Biochemist: Our target is a cupin domain-containing protein, possibly just one domain of it: MGYRIVDPDDVEVPEGRPCEYRSLTDAGDLDNMAVNLFRADPGEQVPLAYHYHETQEEAFFVLSGTLSVETPERTYEVPEGHLFTVDPESPQRAHNPEDADERVELLAVGAPPAPDDAVAYDPEDD

The starting binder is a nanobody: QVQLQESGGGLVQAGGSLRLSCAASGRTDPLQIMGWFRQAPGKEREFVTAIILVGGNTNYADSVKGRFTISRDNAKNTAYLQMNSLKPEDTAVYYCAGSKNIGTYSESAFAYWGQGTQVTVSS

Predicted structure:
């Protein structure tokens, strides 16, 4: 039995990612889901690469700005205050376009927690 | 089953350049990331850069952006790290690392490691 408040400003931002990333999963001691905060400036992307998860489903709730999500069939534009969901085995690349006027901020949730199930996808192979 | 072998380390004066290579051998076809970590004396090992072998996306630690460039030759299963404008702060053991999964750059996600190669930048 336990409760925690996490202030994202106290969470370390690791170097080497395509945009500002904070793991609220680790800070909140979560075992059964991943919860992450992303802030992407124009031209930045959320994932390390265009990819899919083998088992994890994901949800992106847009806190501010507009999130662009490339998929093999089309690009989705997800406005502030909206949820975008991704089934397992569904390739996508969430990003903020280079010509955007503002940064995008989003909360990403994934379940089950599956740090090893992401697979790189080459869109040129379509 | 993946073996990683670094080469190219050594001693260089500040402002100089070095090129590191990392050759992957063994069962390499599921390998998705190759990258570099470094560990300076008395410090924790830190992320330097990585390349996603499919698509070629690259990522850099802020401390090396604009000075270091990672590339790969998929036909040779080899990643390269071009290090320019070297500073004494770049002195470290550089480790090539590899992963089958692209979920994170945390050290724990990298399953394959080279033995390390020393880079020393003198002032």
């Amino acid at each position: 039995m336990g409760y925690r408040i996490v202030d994202p400003d106290d969470v370390e931002v690791p170097e080497g990612r395509p945009c500002e990333y904070r793991s609220l999963t680790d800070a909140g001691d979560l075992d059964n889901m991943a919860v992450n905060l992303f802030r992407a400036d124009p031209g930045e992307q959320v994932p390390l690469a265009y990819h899919y998860h083998e088992t994890q489903e994901e949800a992106f709730f847009v806190l501010s700005g507009t999130l662009s999500v490339e998929t093999p069939e089309r690009t989705y534009e997800v406005p502030e205050g909206h949820l975008f969901t991704v089934d397992p085995e569904s390739p996508q690349r969430a990003h903020n376009p280079e010509d955007a006027d503002e940064r995008v901020e989003l909360l990403a949730v994934g379940a089950p927690p599956a740090p090893d199930d992401a697979v790189a996808y080459d869109p040129e192979d379509d | 089953q993946v073996q990683l072998q670094e080469s190219g380390g050594g001693l260089v004066q500040a402002g100089g350049s070095l090129r590191l290579s990392c050759a992957a051998s063994g069962r390499t076809d599921p390998l998705q990331i190759m990258g570099w970590f470094r560990q300076a004396p008395g410090k924790e090992r830190e992320f330097v850069t990585a390349i996603i072998l499919v698509g070629g996306n690259t990522n850099y630690a802020d401390s090396v952006k604009g000075r270091f460039t990672i590339s790969r030759d998929n036909a040779k299963n080899t990643a390269y790290l071009q290090m320019n404008s070297l500073k004494p702060e770049d002195t470290a053991v550089y480790y090539c690392a590899g992963s089958k999964n692209i979920g994170t750059y945390s050290e724990s996600a990298f399953a394959y490691w080279g033995q390390g190669t020393q880079v020393t930048v003198s002032s």

Where does it sit?

Structural biologist: The site includes the target's loop residues Glu15 to Arg17, Gln45 and Leu48 to Tyr50, the strand residues His51 and His53, and much of the stretch from Ala114 to Asp122. The structures and the effects on binding are all computed, not measured. Numbering runs sequentially along each chain rather than by an antibody scheme.

Biochemist: The first trial takes the binder's Gln32 to Arg in CDR1 and Asn101 to His in CDR3. What happens?

Structural biologist: Gln32 hydrogen-bonds to the target backbone at Ala118 and Ala120, and Asn101 rests against the target's Asp116. The variant is predicted to bind worse. It has no reliable placement on the target, and neither mutation can be blamed alone.

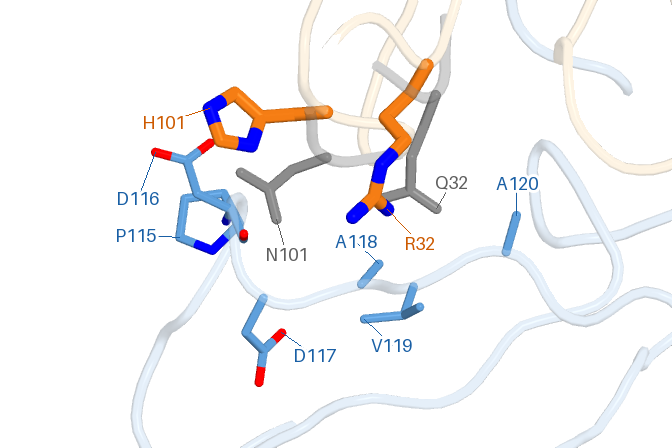
Gln32 to Arg and Asn101 to His near target Asp116, Ala118 and Ala120, with old side chains gray, new ones orange and target residues blue. Dashes in these pictures mark polar contacts in a single prediction; some don't hold up in repeat predictions, and the text doesn't count them.

Biochemist: What about Gln32 to Phe, with Asn59 to Arg in CDR2?

Structural biologist: Gln32 makes those backbone bonds, and Asn59 lies against the target's Gly16. Predicted affinity is lower, with no dependable pose. Phenylalanine cannot replace an amide's hydrogen bonds, which may contribute.

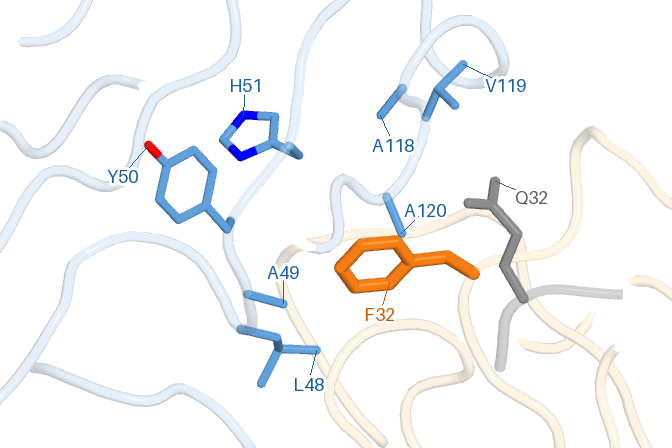
Gln32 to Phe near target His51, Ala118 and Ala120.

Biochemist: And Ile52 to Ser alone, in CDR2?

Structural biologist: Ile52 packs against the target's Ala49. With serine, the nanobody is less likely to bind, by the model. Its position is uncertain, but a small polar group probably covers that methyl side chain poorly.

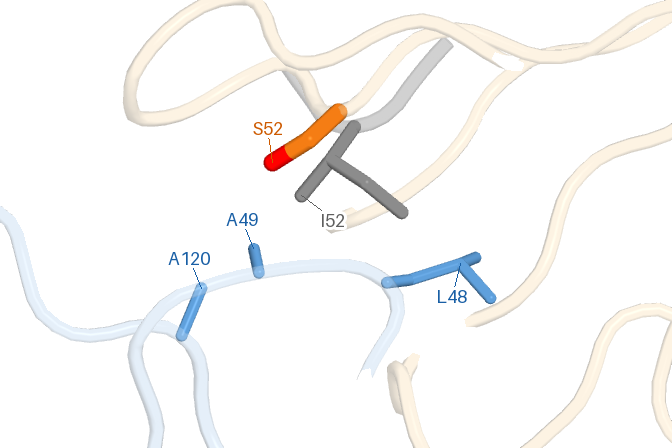
Ile52 to Ser near target Leu48, Ala49 and Ala120.

Biochemist: How does Thr104 to Val fare in CDR3?

Structural biologist: Thr104 only grazes the target's Arg17 and Leu48. The modelled interface deteriorates, and no clear pose emerges. Valine swaps a hydroxyl for a methyl at similar size, so the hydroxyl may matter, although the contacts don't show why.

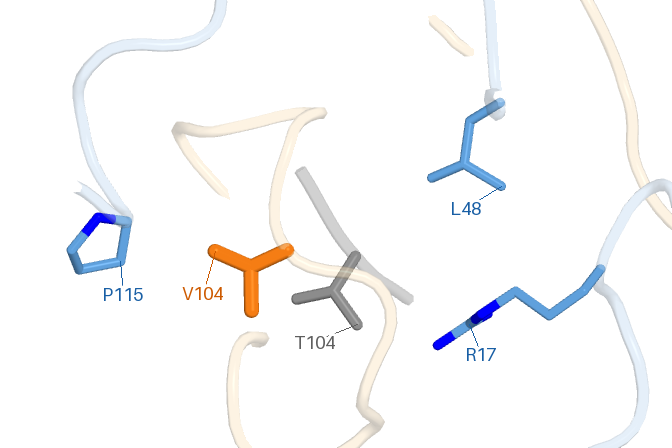
Thr104 to Val near target Arg17 and Leu48.

Biochemist: Next come Ile52 to Gly, Asn59 to Gln and Ile102 to Val.

Structural biologist: The first two touch the target's Ala49 and Gly16, while Ile102, in CDR3, lies across its His51, Ala118, Val119 and Ala120. Predicted binding is worse, and the complex is unresolved. Trimming two isoleucines plausibly removes useful nonpolar surface.

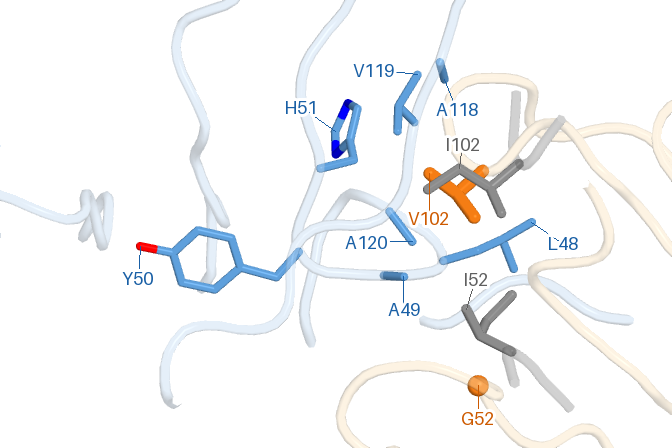
Ile52 to Gly and Ile102 to Val near target Ala49, His51 and Val119.

Biochemist: What does Thr104 to Ser do?

Structural biologist: It alters that light touch on the target's Arg17 and Leu48. Predicted affinity is about the same, so the starting design remains the running best. Serine grazes the same pair; elsewhere, binder Lys100 meets target Asp116, and binder Asn101 hydrogen-bonds to the backbone of target Pro115. Taken with valine, this suggests the hydroxyl matters more than the methyl.

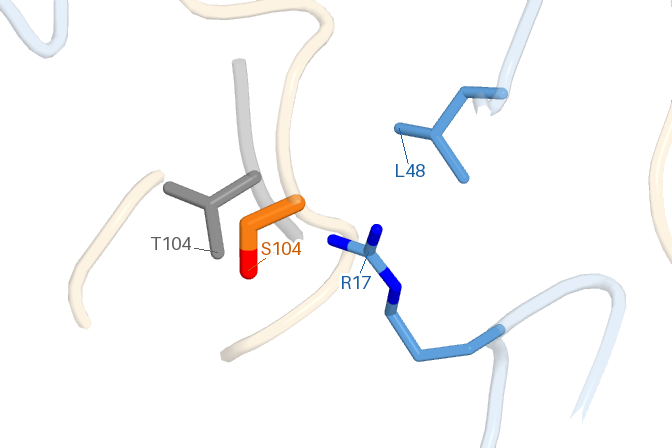
Thr104 to Ser near target Arg17 and Leu48.

Biochemist: And Ile52 to Thr with Ile102 to Phe?

Structural biologist: These isoleucines cover the target's Ala49 and the patch around its Val119. The modelled interface deteriorates, leaving no trustworthy pose. Added polarity at one position or added bulk at the other could be responsible.

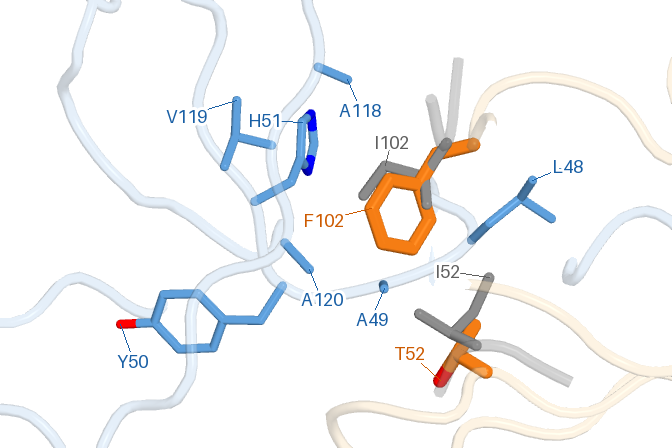
Ile52 to Thr and Ile102 to Phe near target Ala49, His51 and Val119.

Biochemist: What about Val54 to Asn, in CDR2?

Structural biologist: Val54 sits against the target's Ala120 and Asp122. The mutant is predicted to bind worse. I cannot assign its contacts, but an amide beside alanine may give up water without finding a hydrogen-bond partner.

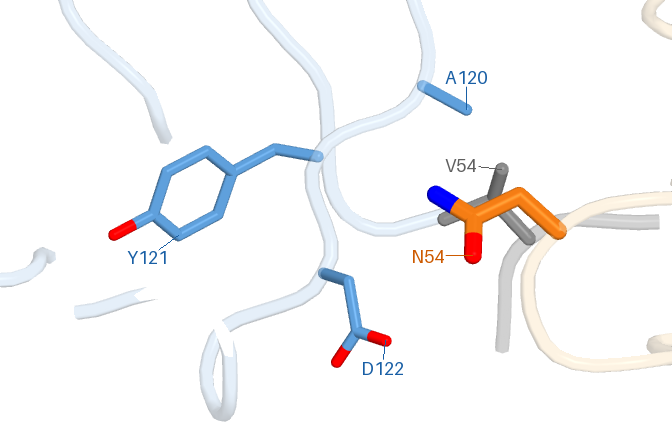
Val54 to Asn near target Ala120, Tyr121 and Asp122.

Biochemist: Suppose we take Ile52 to Tyr and Ile102 to Phe?

Structural biologist: The original pair touches the target's Ala49, His51 and Ala118 to Ala120. By the model, binding is less likely, and no convincing arrangement appears. Rigid rings may fit these surfaces less well than branched chains.

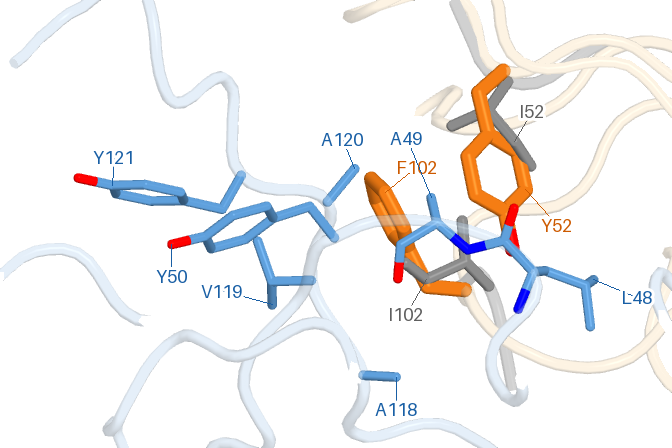
Ile52 to Tyr and Ile102 to Phe, laid onto the earlier design's pose, near target Ala49 and Val119.

Biochemist: How about Gln32 to Thr with Gly103 to Phe, in CDR3?

Structural biologist: Gln32 bonds to the target's strand backbone, while Gly103 just brushes its Arg17 and Ala118. Predicted affinity is essentially unchanged, and neither mutation is kept. Thr32 has no stable contact, but Phe103 packs against target Pro47, His51, His53 and Ala118. Binder Ile102 and Thr104 gain hydrogen bonds to the target backbone, while binder Phe47, Asn59 and Asn101 lose their packing. Gains and losses may cancel.

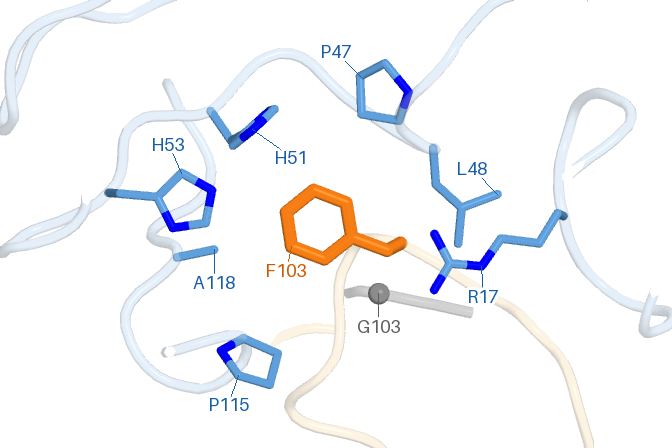
Gly103 to Phe, with the old binder laid onto the new pose, near target Pro47, His51, His53 and Ala118.

Biochemist: Next are Asn59 to Gly and Asn101 to Asp.

Structural biologist: The asparagines touch the target's Gly16 and Asp116, respectively. The modelled interface improves greatly, making this the running best. Gly59 hardly reaches Gly16, and Asp101 sits close to the like-charged Asp116, which would normally be unfavorable. However, binder Lys100 now packs against Asp116 and forms a salt bridge with it. In the binder's framework, Asp62 gains contact with target Glu15, while Phe47 leaves Gly16. The benefit may come from this rearrangement, though neither mutation is isolated.

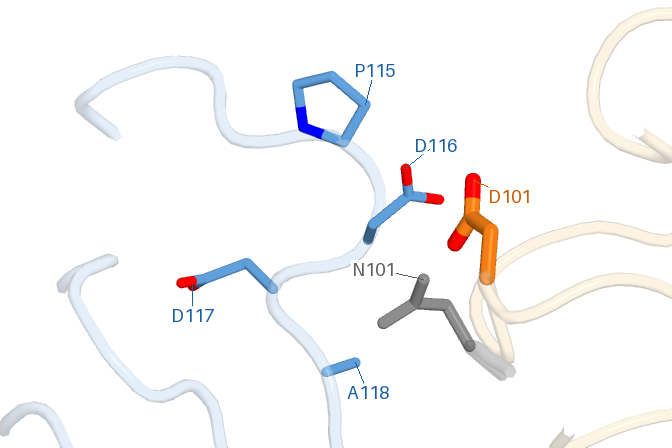
Asn101 to Asp near target Pro115 and Asp116.

Biochemist: With those two carried forward, what does Ile52 to Tyr do?

Structural biologist: Ile52 now touches both Leu48 and Ala49 of the target. Predicted affinity is far lower. The nanobody has no reliable placement, perhaps because the long, polar-tipped ring cannot be accommodated.

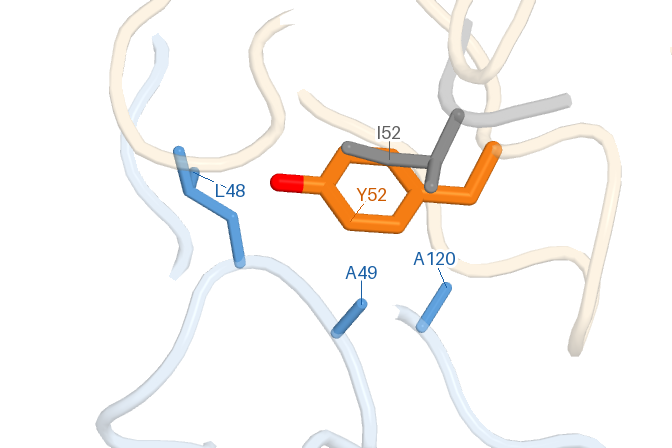
Ile52 to Tyr near target Leu48 and Ala49.

Biochemist: And Ile52 to Phe with Gly103 to Glu?

Structural biologist: Ile52 covers that same pair, and in the running best Gly103's backbone hydrogen-bonds to the target's Arg17. This combination is predicted to bind worse. Both positions keep their contacts, and Glu103 adds packing against target Ala118, so the contacts don't explain the decline.

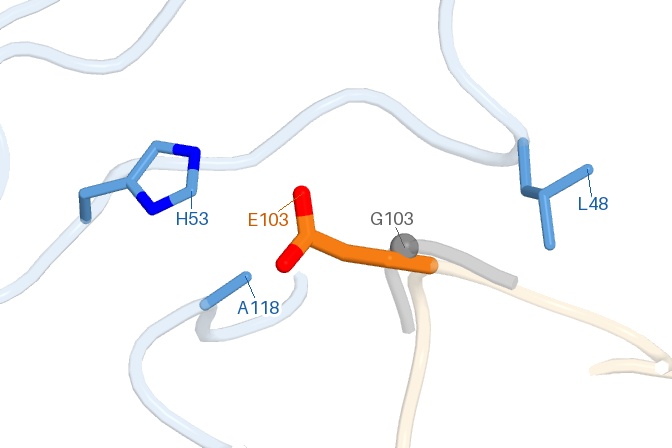
Gly103 to Glu near target Leu48, His53 and Ala118.

Biochemist: What about Gly103 to Glu by itself?

Structural biologist: Glycine offers just its backbone bond to the target's Arg17. Predicted affinity is higher, and this becomes the running best. Glu103 keeps that bond, packs against target Ala118 and hydrogen-bonds to target His53, while binder Asn57 gains packing on target Leu48. Reaching the histidine seems to outweigh the like charge of the target's nearby Glu58. The comparison also points to Phe52 as the previous trial's liability.

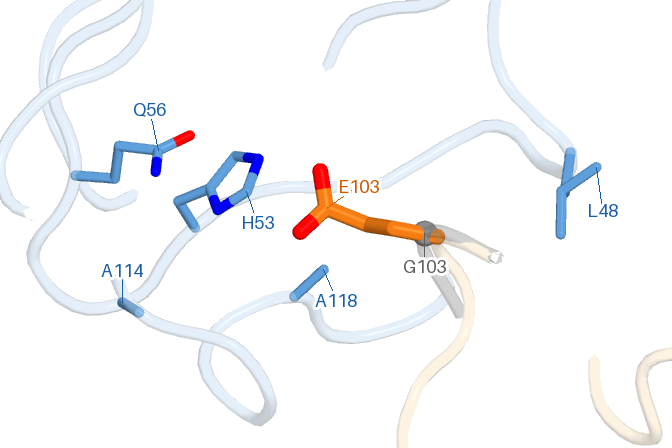
Gly103 to Glu near target His53, Gln56 and Ala118.

Biochemist: Now Asp101 to Leu, Glu103 to Asp and Tyr105 to Phe, all in CDR3?

Structural biologist: Asp101 neighbors target Asp116, Glu103 engages target Arg17, His53 and Ala118, and Tyr105 lies on target Gly16 and Leu48. The modelled interface deteriorates sharply. Leu101 packs against Asp116, and Phe105 keeps Leu48 while bonding to Gly16 backbone to backbone. Asp103 forms a salt bridge with Arg17 but loses His53 and Ala118. Its shorter reach may be costly, though the other mutations could contribute.

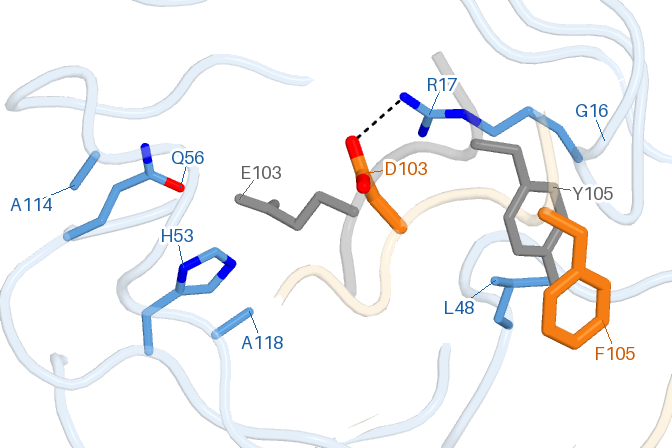
Glu103 to Asp and Tyr105 to Phe near target Gly16, Arg17, Leu48 and His53.

Biochemist: What follows from Ile52 to Phe, Asn57 to Gly and Asp101 to Ser?

Structural biologist: Ile52 and its CDR2 neighbor Asn57 both cover the target's Leu48 and Ala49, and Asp101 is beside its Asp116. This variant is much less likely to bind, by the model. Phe52 retains its partners, Gly57 has no lasting contact, and Ser101 skims target Pro115. Binder Asp62 also leaves target Glu15. Lost packing at position 57 may compound the cost of Phe52.

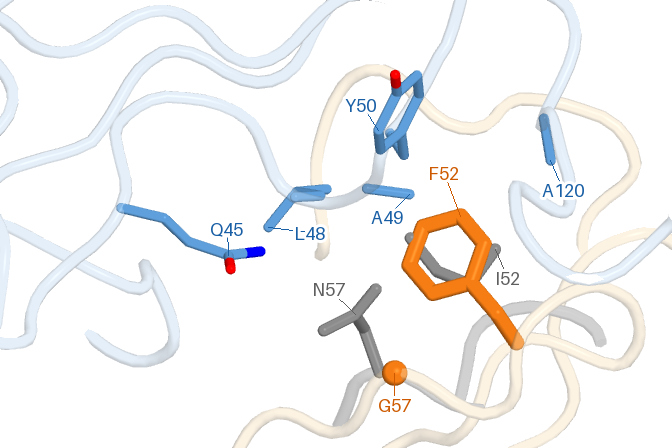
Ile52 to Phe and Asn57 to Gly near target Gln45, Leu48 and Ala49.

Biochemist: And Gly59 to Leu, Lys100 to Leu and Asp101 to Ser?

Structural biologist: Gly59 brushes target Gly16, while Lys100, in CDR3, packs against target Asp116 with Asp101 nearby. Predicted binding is far worse. Leu59 reaches target Leu48, but Leu100 makes no persistent contact and Ser101 only faint ones. Despite some new contacts elsewhere, binder Gln32 loses its bond to target Ala120. Removing the positive charge beside Asp116 is one plausible cause.

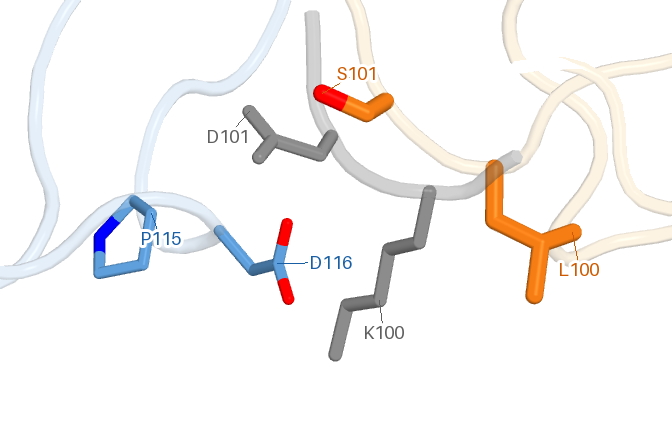
Lys100 to Leu and Asp101 to Ser near target Pro115 and Asp116.

Biochemist: What about Pro30 to Val, Asn57 to Asp and Asp101 to Asn?

Structural biologist: Pro30, in CDR1, has no regular target partner; Asn57 touches target Leu48 and Ala49, and Asp101 lies near target Asp116. The modelled interface improves, giving a new running best. Val30 stays unengaged, Asp57 keeps Ala49 and hydrogen-bonds to target Gln45, and Asn101 only grazes Asp116. Binder Ile52 loses Leu48, and binder Ile102 loses target His51. The new bond and reduced charge repulsion may outweigh those losses, but their shares cannot be separated.

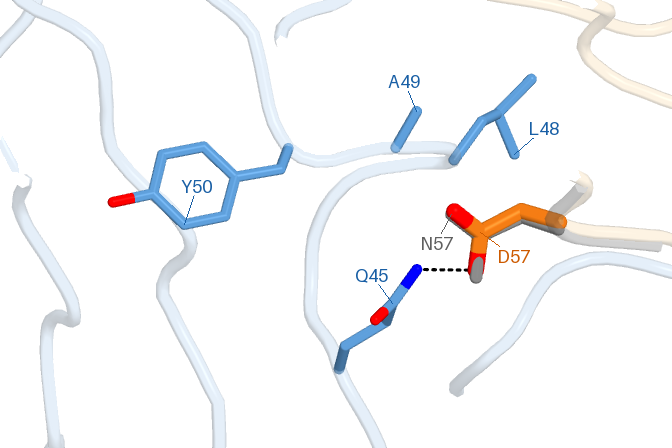
Asn57 to Asp near target Gln45, Leu48 and Ala49.

Biochemist: Which design comes out best overall?

Structural biologist: That one, which has a confidently modelled interface and is predicted to bind far better than the start. It carries Pro30 to Val, Asn57 to Asp, Asn59 to Gly and Gly103 to Glu, with position 101 back at asparagine.

Its sequence is: QVQLQESGGGLVQAGGSLRLSCAASGRTDVLQIMGWFRQAPGKEREFVTAIILVGGDTGYADSVKGRFTISRDNAKNTAYLQMNSLKPEDTAVYYCAGSKNIETYSESAFAYWGQGTQVTVSS

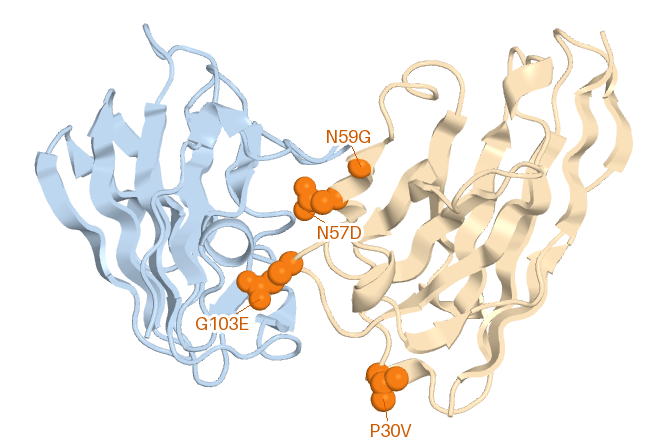
The whole final complex, with the target pale blue, the binder pale orange and side chains that differ from the start as orange spheres.

Biochemist: So what does this target want from a binder?

Structural biologist: The predictions favor branched nonpolar side chains at the center: binder Ile52 on target Ala49, Val54 on target Ala120 and Asp122, and Ile102 across target Ala118 to Ala120. Binder Tyr105 covers target Gly16 and Leu48.

Around these, they favor polar groups that reach specific partners. The clearest case is binder Glu103, long enough to meet target His53. Binder Gln32 bonding to the target's strand backbone, Asp57 to its Gln45 and Lys100 beside its Asp116 also look useful, as does a small residue at binder position 59, though that evidence comes from combined mutations. A hydroxyl seems preferred at binder position 104.

The predictions argue against serine or aromatic rings at binder position 52, asparagine at 54 and valine at 104. More tentatively, they discourage resizing Ile102, shortening Glu103 or removing the charge of Lys100.